# Shaping a minibinder for a Paracoccus acetyltransferase

Target, a GNAT-family acetyltransferase from Paracoccus (possibly a single domain): MIRLQPIGHKDRDRVNHIAVLPEQEPFCGSIAQHFDDPRPNFDFHVVLRDDQPVGFFKIDRDYRAEYPFALPDELGLRGVMIDRREQGKGTGKAAMAALLPYLSQQYPQASSVALTVNEVNPLARAVYLAAGFIDTGEMFHGGRISAQHIMRLALKG

Starting minibinder, 93 residues: EFKFTKEEEVKVEDENKVKLDVPGLSKAQAMINVFVNQDGKKLIFSLDPKVYDVEDGEVTIFVDELGLKKGLTLRIRVLKDEDGNSELPIQYN

Computed backbone of the complex, before any changes:
């Protein structure tokens, strides 16, 4: 069963095996990049399947400081990774379907969570749509790869 | 820390650039966002410093570098870091 769980910087060895396909890495980064990022606003989370780490994501608690489209009290969903060996099994879909109740509990003050997804990555966009994210119809031009769709999921505060 | 300074609507009348006054701003202090509707699409820019200049509190944005047509109305938001030492975030998802 897919579960989501907070982890800390001391848990690096638990997730260090998680790697996406090489062509996916420019979109979401690597475990090393995320753990070596010194910014204090990122909370780390793990995706567990039967208690085994199979994915990783970050919650940006200060999303509005970096992204001009971010709403007040809005979290950023960043660094979403599903290990390449666990892809194609519905793992990403199940993890994203668990987000709303998980984030509402972990961040009771948050009103929503938002993300950007590169327009050249339509498969990821489809996963987020299936999980209940709404495509806002706005395009963000601040990334290095392409214009990005802005997507949003309402949470209970 | 970047703090809100000014938001202004500016029509693109020169195909190459738009200007606005932000007294007391230097380029090192600035973060500039542009909101625009072009061809029915809402576009949001976080500007790279290479596409604007700040001189004596006058901001010049090179809109041709952004692919924006003449005649659009831009909503330009300027934030200022009072210390001038904040780095713009490195972009990845």

Binder residues Lys41 to Ser46 form a strand that pairs with a target strand through backbone hydrogen bonds to Met139 and His141. Nearby, binder side chains gather around target Pro68, while the binder's C-terminal tail reaches target Glu66, Arg78, Gly143 and Gln148. All structures and binding effects here are computed predictions, not measurements. Every swap is in the binder and is made on the best design so far.

## The strands around target Pro68

Problem: Phe35 rests on target Pro68, and Phe45 on target His141. Rank p.Phe35Asp/p.Phe45Pro against the starting design: which is predicted to bind more strongly?

Solution: The starting design, by far. The mutant finds no reliable pose. Aspartate probably suits the nonpolar proline ring poorly, and Pro45 may distort the pairing strand.

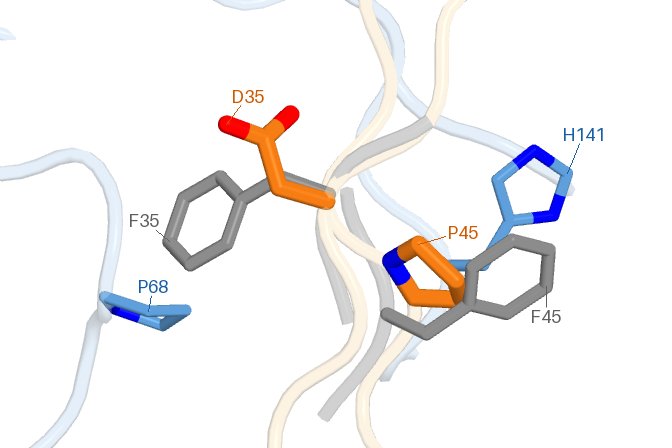
p.Phe35Asp/p.Phe45Pro overlaid on the earlier pose, with old side chains gray, new ones orange, and target Pro68 and His141 blue. Dashes in these pictures mark polar contacts in a single prediction; only those that persist from model to model count as bonds in the text.

Problem: Asn33 touches target Pro68; Ile44 contacts target Pro68, Glu138 and Phe140 while pairing backbones. Would p.Asn33Pro/p.Ile44Val make a stronger or weaker predicted binder?

Solution: Much weaker, with no dependable placement. Proline removes a strand's backbone hydrogen-bond donor, and valine may underfill the space isoleucine occupies.

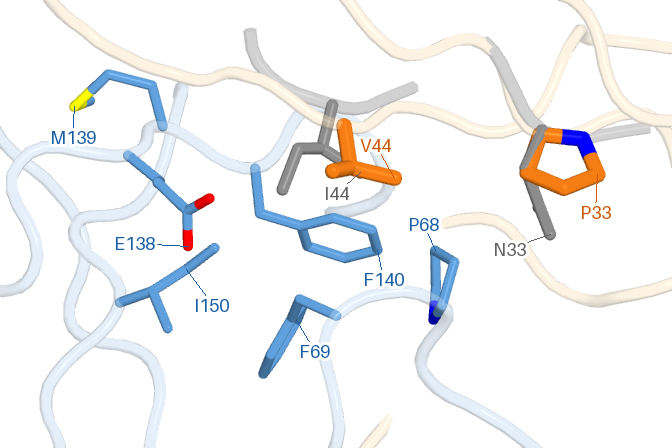
p.Asn33Pro/p.Ile44Val on the earlier pose, with target Pro68, Glu138 and Phe140.

## The tail and the paired strand

Problem: Lys42 lies against target Glu138 and pairs backbones with target Met139; Asn93 hydrogen-bonds to target Gln148. Does p.Lys42Gln/p.Asn93Met gain or lose predicted affinity?

Solution: It loses heavily, and its position is uncertain. Removing a positive charge beside glutamate could be responsible, though the tail changes too.

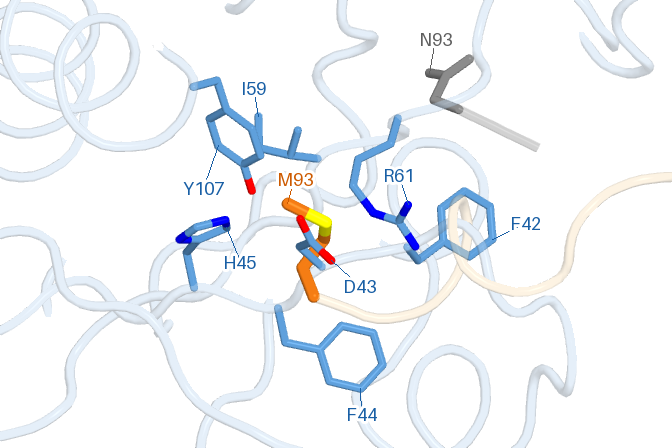
p.Asn93Met on the earlier pose, with target Phe42, Phe44 and Arg61.

Problem: Glu87 has no consistent partner, and Asn93 bonds to target Gln148. Judge p.Glu87Lys/p.Asn93Ile: does modelled binding drop?

Solution: No, it climbs, and both swaps carry forward. Ile93 meets target Phe27, Lys87 still lacks a partner, and binder Pro89 leaves target Glu66. The new hydrophobic contact is a plausible cause, but the charge reversal may contribute.

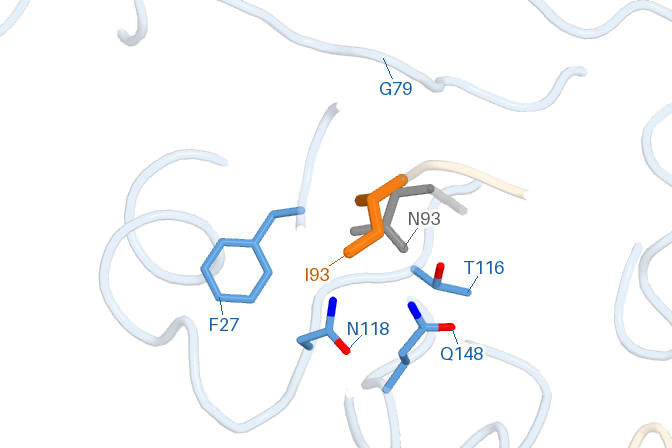
p.Asn93Ile with target Phe27 and Gln148.

Problem: Asn33 sits against target Pro68, and Gln91 now grazes target Tyr67, Arg78 and Arg144. Which should bind more strongly, p.Asn33Val/p.Gln91Lys or the best design so far?

Solution: The best design so far is predicted to be much stronger; the mutant has no convincing pose. The target's arginines might repel Lys91.

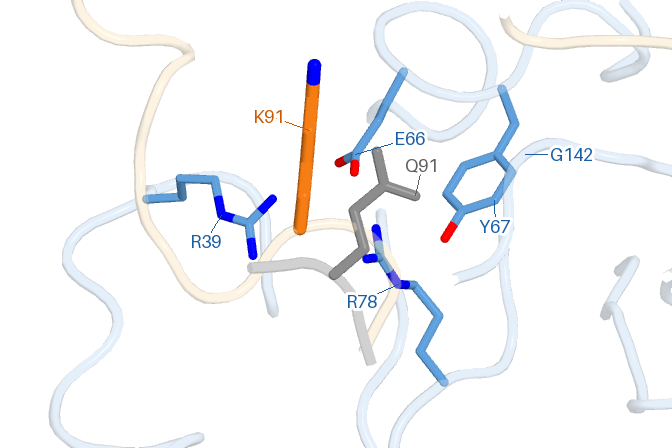
p.Gln91Lys with target Arg39, Glu66, Tyr67 and Arg78.

Problem: Ile44 bridges target Pro68 and Phe140, and Tyr92's backbone bonds to target Arg78. Would you expect p.Ile44Ala/p.Tyr92Phe to be stronger or weaker?

Solution: Far weaker in the model, with no trustworthy placement. Alanine probably leaves a gap; the effect of losing tyrosine's hydroxyl cannot be separated out.

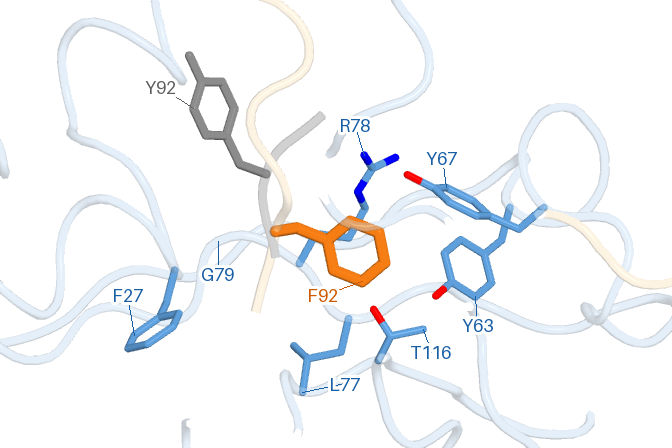
p.Tyr92Phe with target Phe27, Tyr67 and Arg78.

## Around target Glu138 to His141

Problem: Ser46 touches target Phe140 and pairs backbones with target His141; Arg77 skims target Pro68. Say whether p.Ser46Lys/p.Arg77Tyr gains or loses predicted affinity.

Solution: It loses a great deal, and no clear pose emerges. A long lysine may crowd the strand pairing where serine fits.

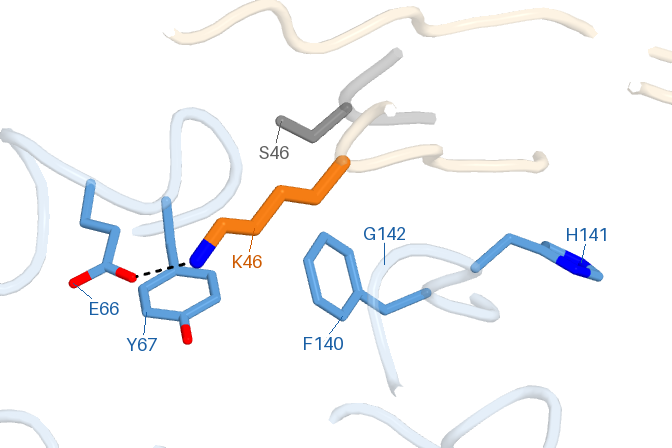
p.Ser46Lys with target Phe140, His141 and Gly142.

Problem: Phe35 covers target Pro68, while Leu88 makes no lasting contact. Judge p.Phe35Gly/p.Leu88Gln: does computed binding fall?

Solution: Yes, sharply, leaving the placement unresolved. Glycine removes the ring that meets the proline and may also loosen its own strand.

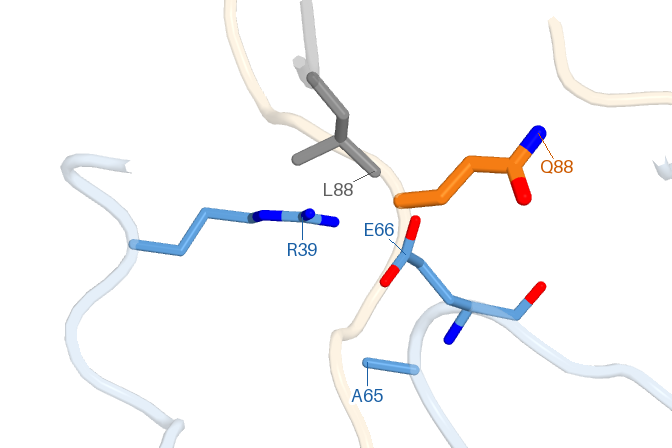
p.Leu88Gln on the earlier pose, with target Arg39, Ala65 and Glu66.

Problem: Lys42 meets target Glu138, and Arg77 brushes target Pro68. Rank p.Lys42Ala/p.Arg77Glu against the best design so far.

Solution: The mutant is predicted to bind far more weakly, without a settled pose. Both swaps make the binder more negative, which may be unwelcome near target Glu138.

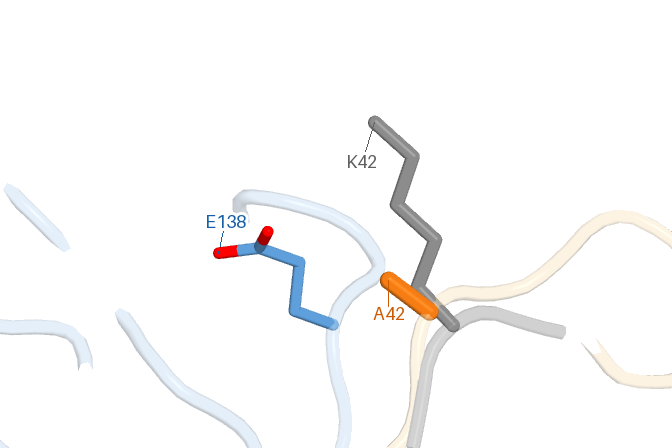
p.Lys42Ala on the earlier pose, with target Glu138.

Problem: Ile44 sits among target Pro68, Glu138 and Phe140; Tyr92's backbone holds target Arg78. Would p.Ile44Leu/p.Tyr92Leu give a stronger or weaker predicted binder?

Solution: Weaker, and it docks differently. Leu44 contacts target Ala131, while Leu92 only grazes target Gln87, Gly88 and Gly90. Leucine matches isoleucine in size, so branching may matter at position 44, although losing the ring at 92 could also explain the move.

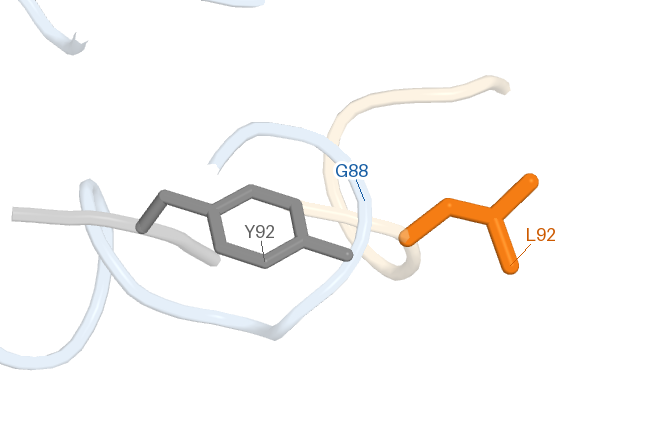
p.Tyr92Leu beside target Gly88, with the old binder overlaid on the new pose.

Problem: Lys42 adjoins target Glu138, and Ile93 leans on target Phe27. Does p.Lys42Leu/p.Ile93Arg gain or lose modelled affinity?

Solution: It loses substantially and cannot be placed reliably. Both swaps plausibly mismatch their partners: a hydrocarbon beside an acid, and a charge at a nonpolar contact.

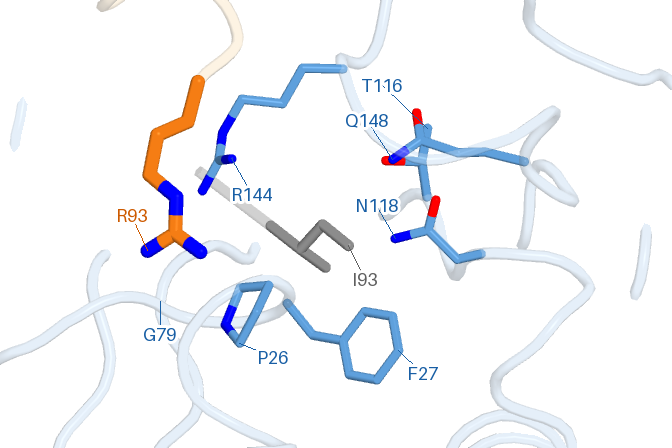
p.Ile93Arg on the earlier pose, with target Pro26, Phe27 and Arg144.

Problem: Ile44 touches target Pro68, Glu138 and Phe140, and Phe45 lies on target His141. Judge p.Ile44Met/p.Phe45Lys: does predicted binding drop?

Solution: Yes, steeply, with no credible pose. Two flexible chains probably cannot reproduce the fit of a branched residue and a flat ring.

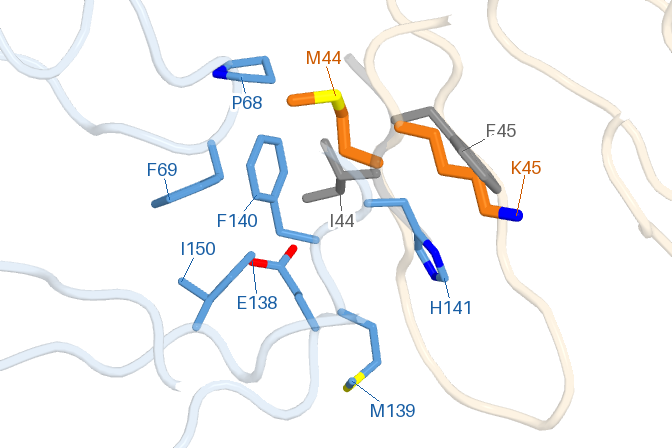
p.Ile44Met/p.Phe45Lys on the earlier pose, with target Pro68, Phe140 and His141.

## Target Tyr67, Phe140 and their surroundings

Problem: Lys42 contacts target Glu138; Gln91 lightly meets target Tyr67, Arg78 and Arg144. Which is predicted to bind more strongly, p.Lys42Asn/p.Gln91Val or the best design so far?

Solution: The best design so far, by a wide margin. The mutant's placement is doubtful. Position 42 again loses its charge, and valine may be too short to engage the target.

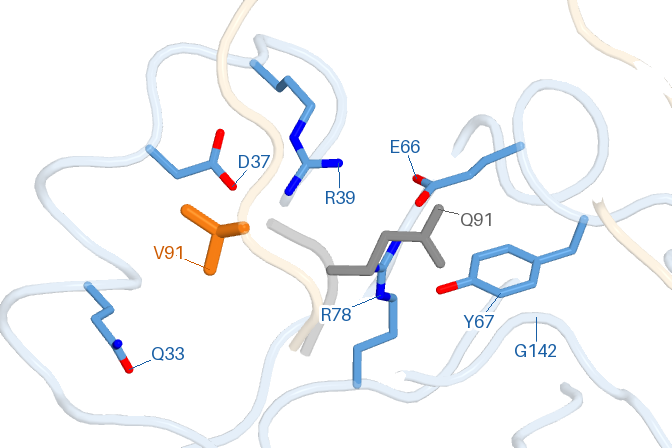
p.Gln91Val with target Glu66, Tyr67 and Arg78.

Problem: Phe45 rests against target His141, and Tyr92's backbone bonds to target Arg78. Would p.Phe45Met/p.Tyr92Phe strengthen or weaken computed binding?

Solution: It weakens it greatly, leaving no firm pose. Position 45 may need a ring. Phe92 could make the same backbone bond, so that contact does not explain the loss.

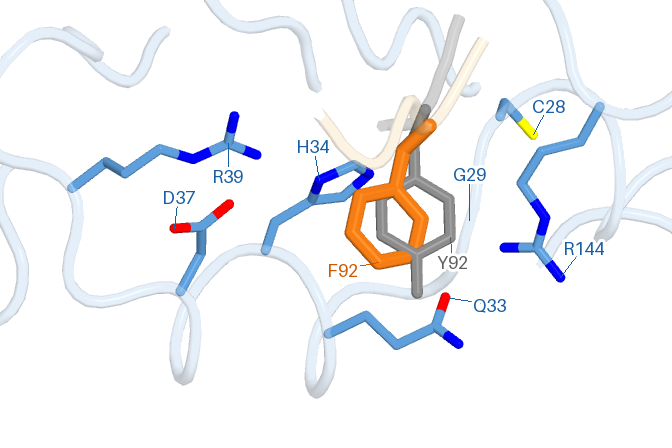
p.Tyr92Phe with target Gln33, His34 and Arg144.

Problem: Thr5 has no regular target contact, and Gln91 skims target Tyr67, Arg78 and Arg144. Say whether p.Thr5Tyr/p.Gln91Tyr gains or loses predicted affinity.

Solution: It gains greatly, and both swaps carry forward. Tyr91 hydrogen-bonds to the backbone of target Glu66 and nestles against target Glu66, Tyr67, Phe140 and Gly142. Binder Pro89 regains target Glu66, and Ile90's backbone bonds to target Arg39 and Arg78. Tyr5 makes no consistent contact, so Tyr91 anchoring the tail is the likelier cause, though it is never tested alone.

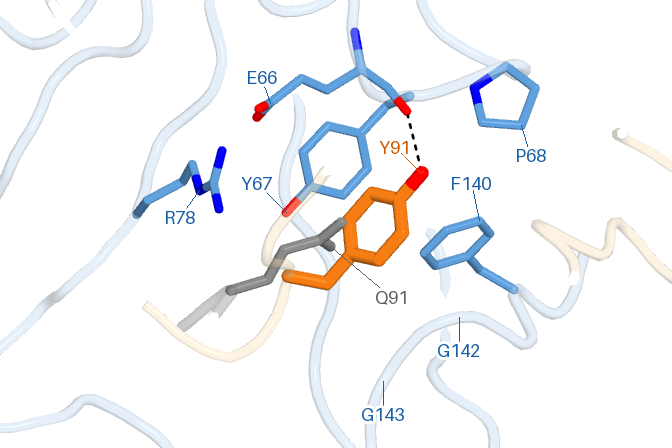
p.Gln91Tyr with target Glu66, Tyr67, Phe140 and Gly142.

Problem: Lys42 still meets target Glu138. Ile93 now touches target Gln33 and Asp37, its backbone bonding to target Lys58. Judge p.Lys42Gln/p.Ile93Met: does modelled binding decline?

Solution: Yes, severely, and the pose becomes uncertain. Gln42 with Met93 fares as badly here as on the starting design. The missing lysine charge remains a suspect, but methionine may share the blame.

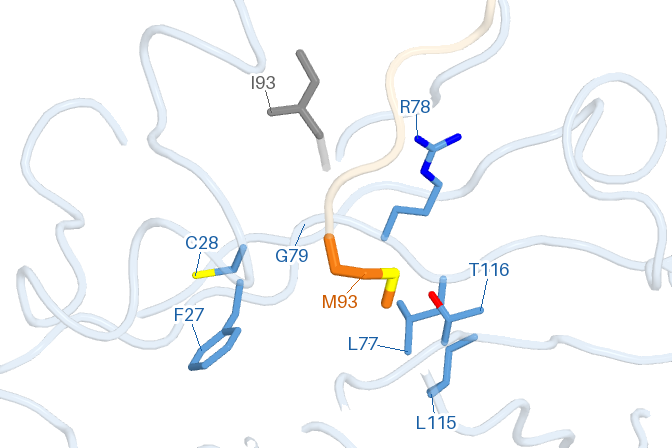
p.Ile93Met on the earlier pose, with target Phe27, Arg78 and Thr116.

Problem: Phe45 contacts target His141; Ser46 pairs with that residue's backbone and touches target Phe140. Rank p.Phe45Met/p.Ser46Tyr against the best design so far.

Solution: The mutant is predicted to be much weaker and lacks a dependable pose. Losing one ring and adding bulk next door may disrupt the paired strands.

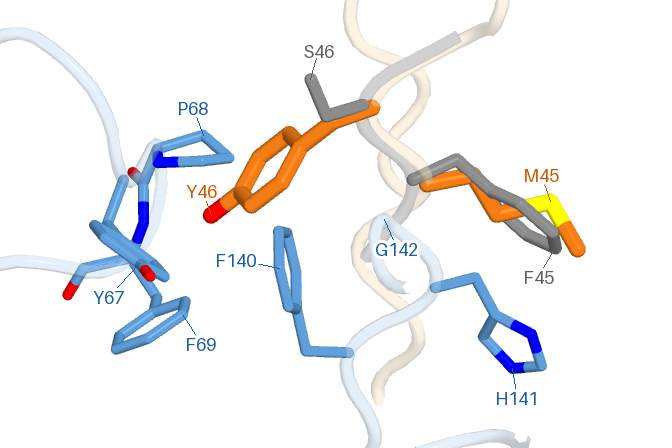
p.Phe45Met/p.Ser46Tyr on the earlier pose, with target Tyr67, Phe140 and His141.

## The whole interface

The best design overall carries p.Thr5Tyr/p.Glu87Lys/p.Gln91Tyr/p.Asn93Ile. It is predicted to bind far more strongly than the start, with a confidently modelled interface.

Its sequence: EFKFYKEEEVKVEDENKVKLDVPGLSKAQAMINVFVNQDGKKLIFSLDPKVYDVEDGEVTIFVDELGLKKGLTLRIRVLKDEDGNSKLPIYYI

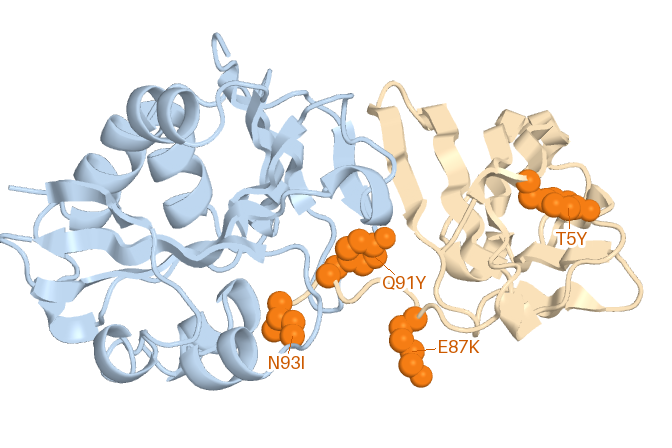
The final complex, with the target pale blue, the binder pale orange and the changed side chains as orange spheres.

The predictions favor a binder strand paired with target Met139 and His141. Along it, they favor positive Lys42 beside target Glu138, branched Ile44 between target Pro68 and Phe140, aromatic Phe45 on target His141, and small Ser46. Binder Asn33 and aromatic Phe35 complete the cover over target Pro68.

In the tail, they favor Tyr91, which offers both a ring and a hydrogen bond, followed by Tyr92, now against target Arg144, and hydrophobic Ile93. The tail's backbone engages target Arg39, Lys58 and Arg78.

They disfavor proline or glycine at the strand positions tried, an uncharged residue at 42, reshaping 44, removing the rings at 35 or 45, bulk at 46, and positive charge at 91 or 93. Because every mutant carries two swaps, each single-position preference remains an inference.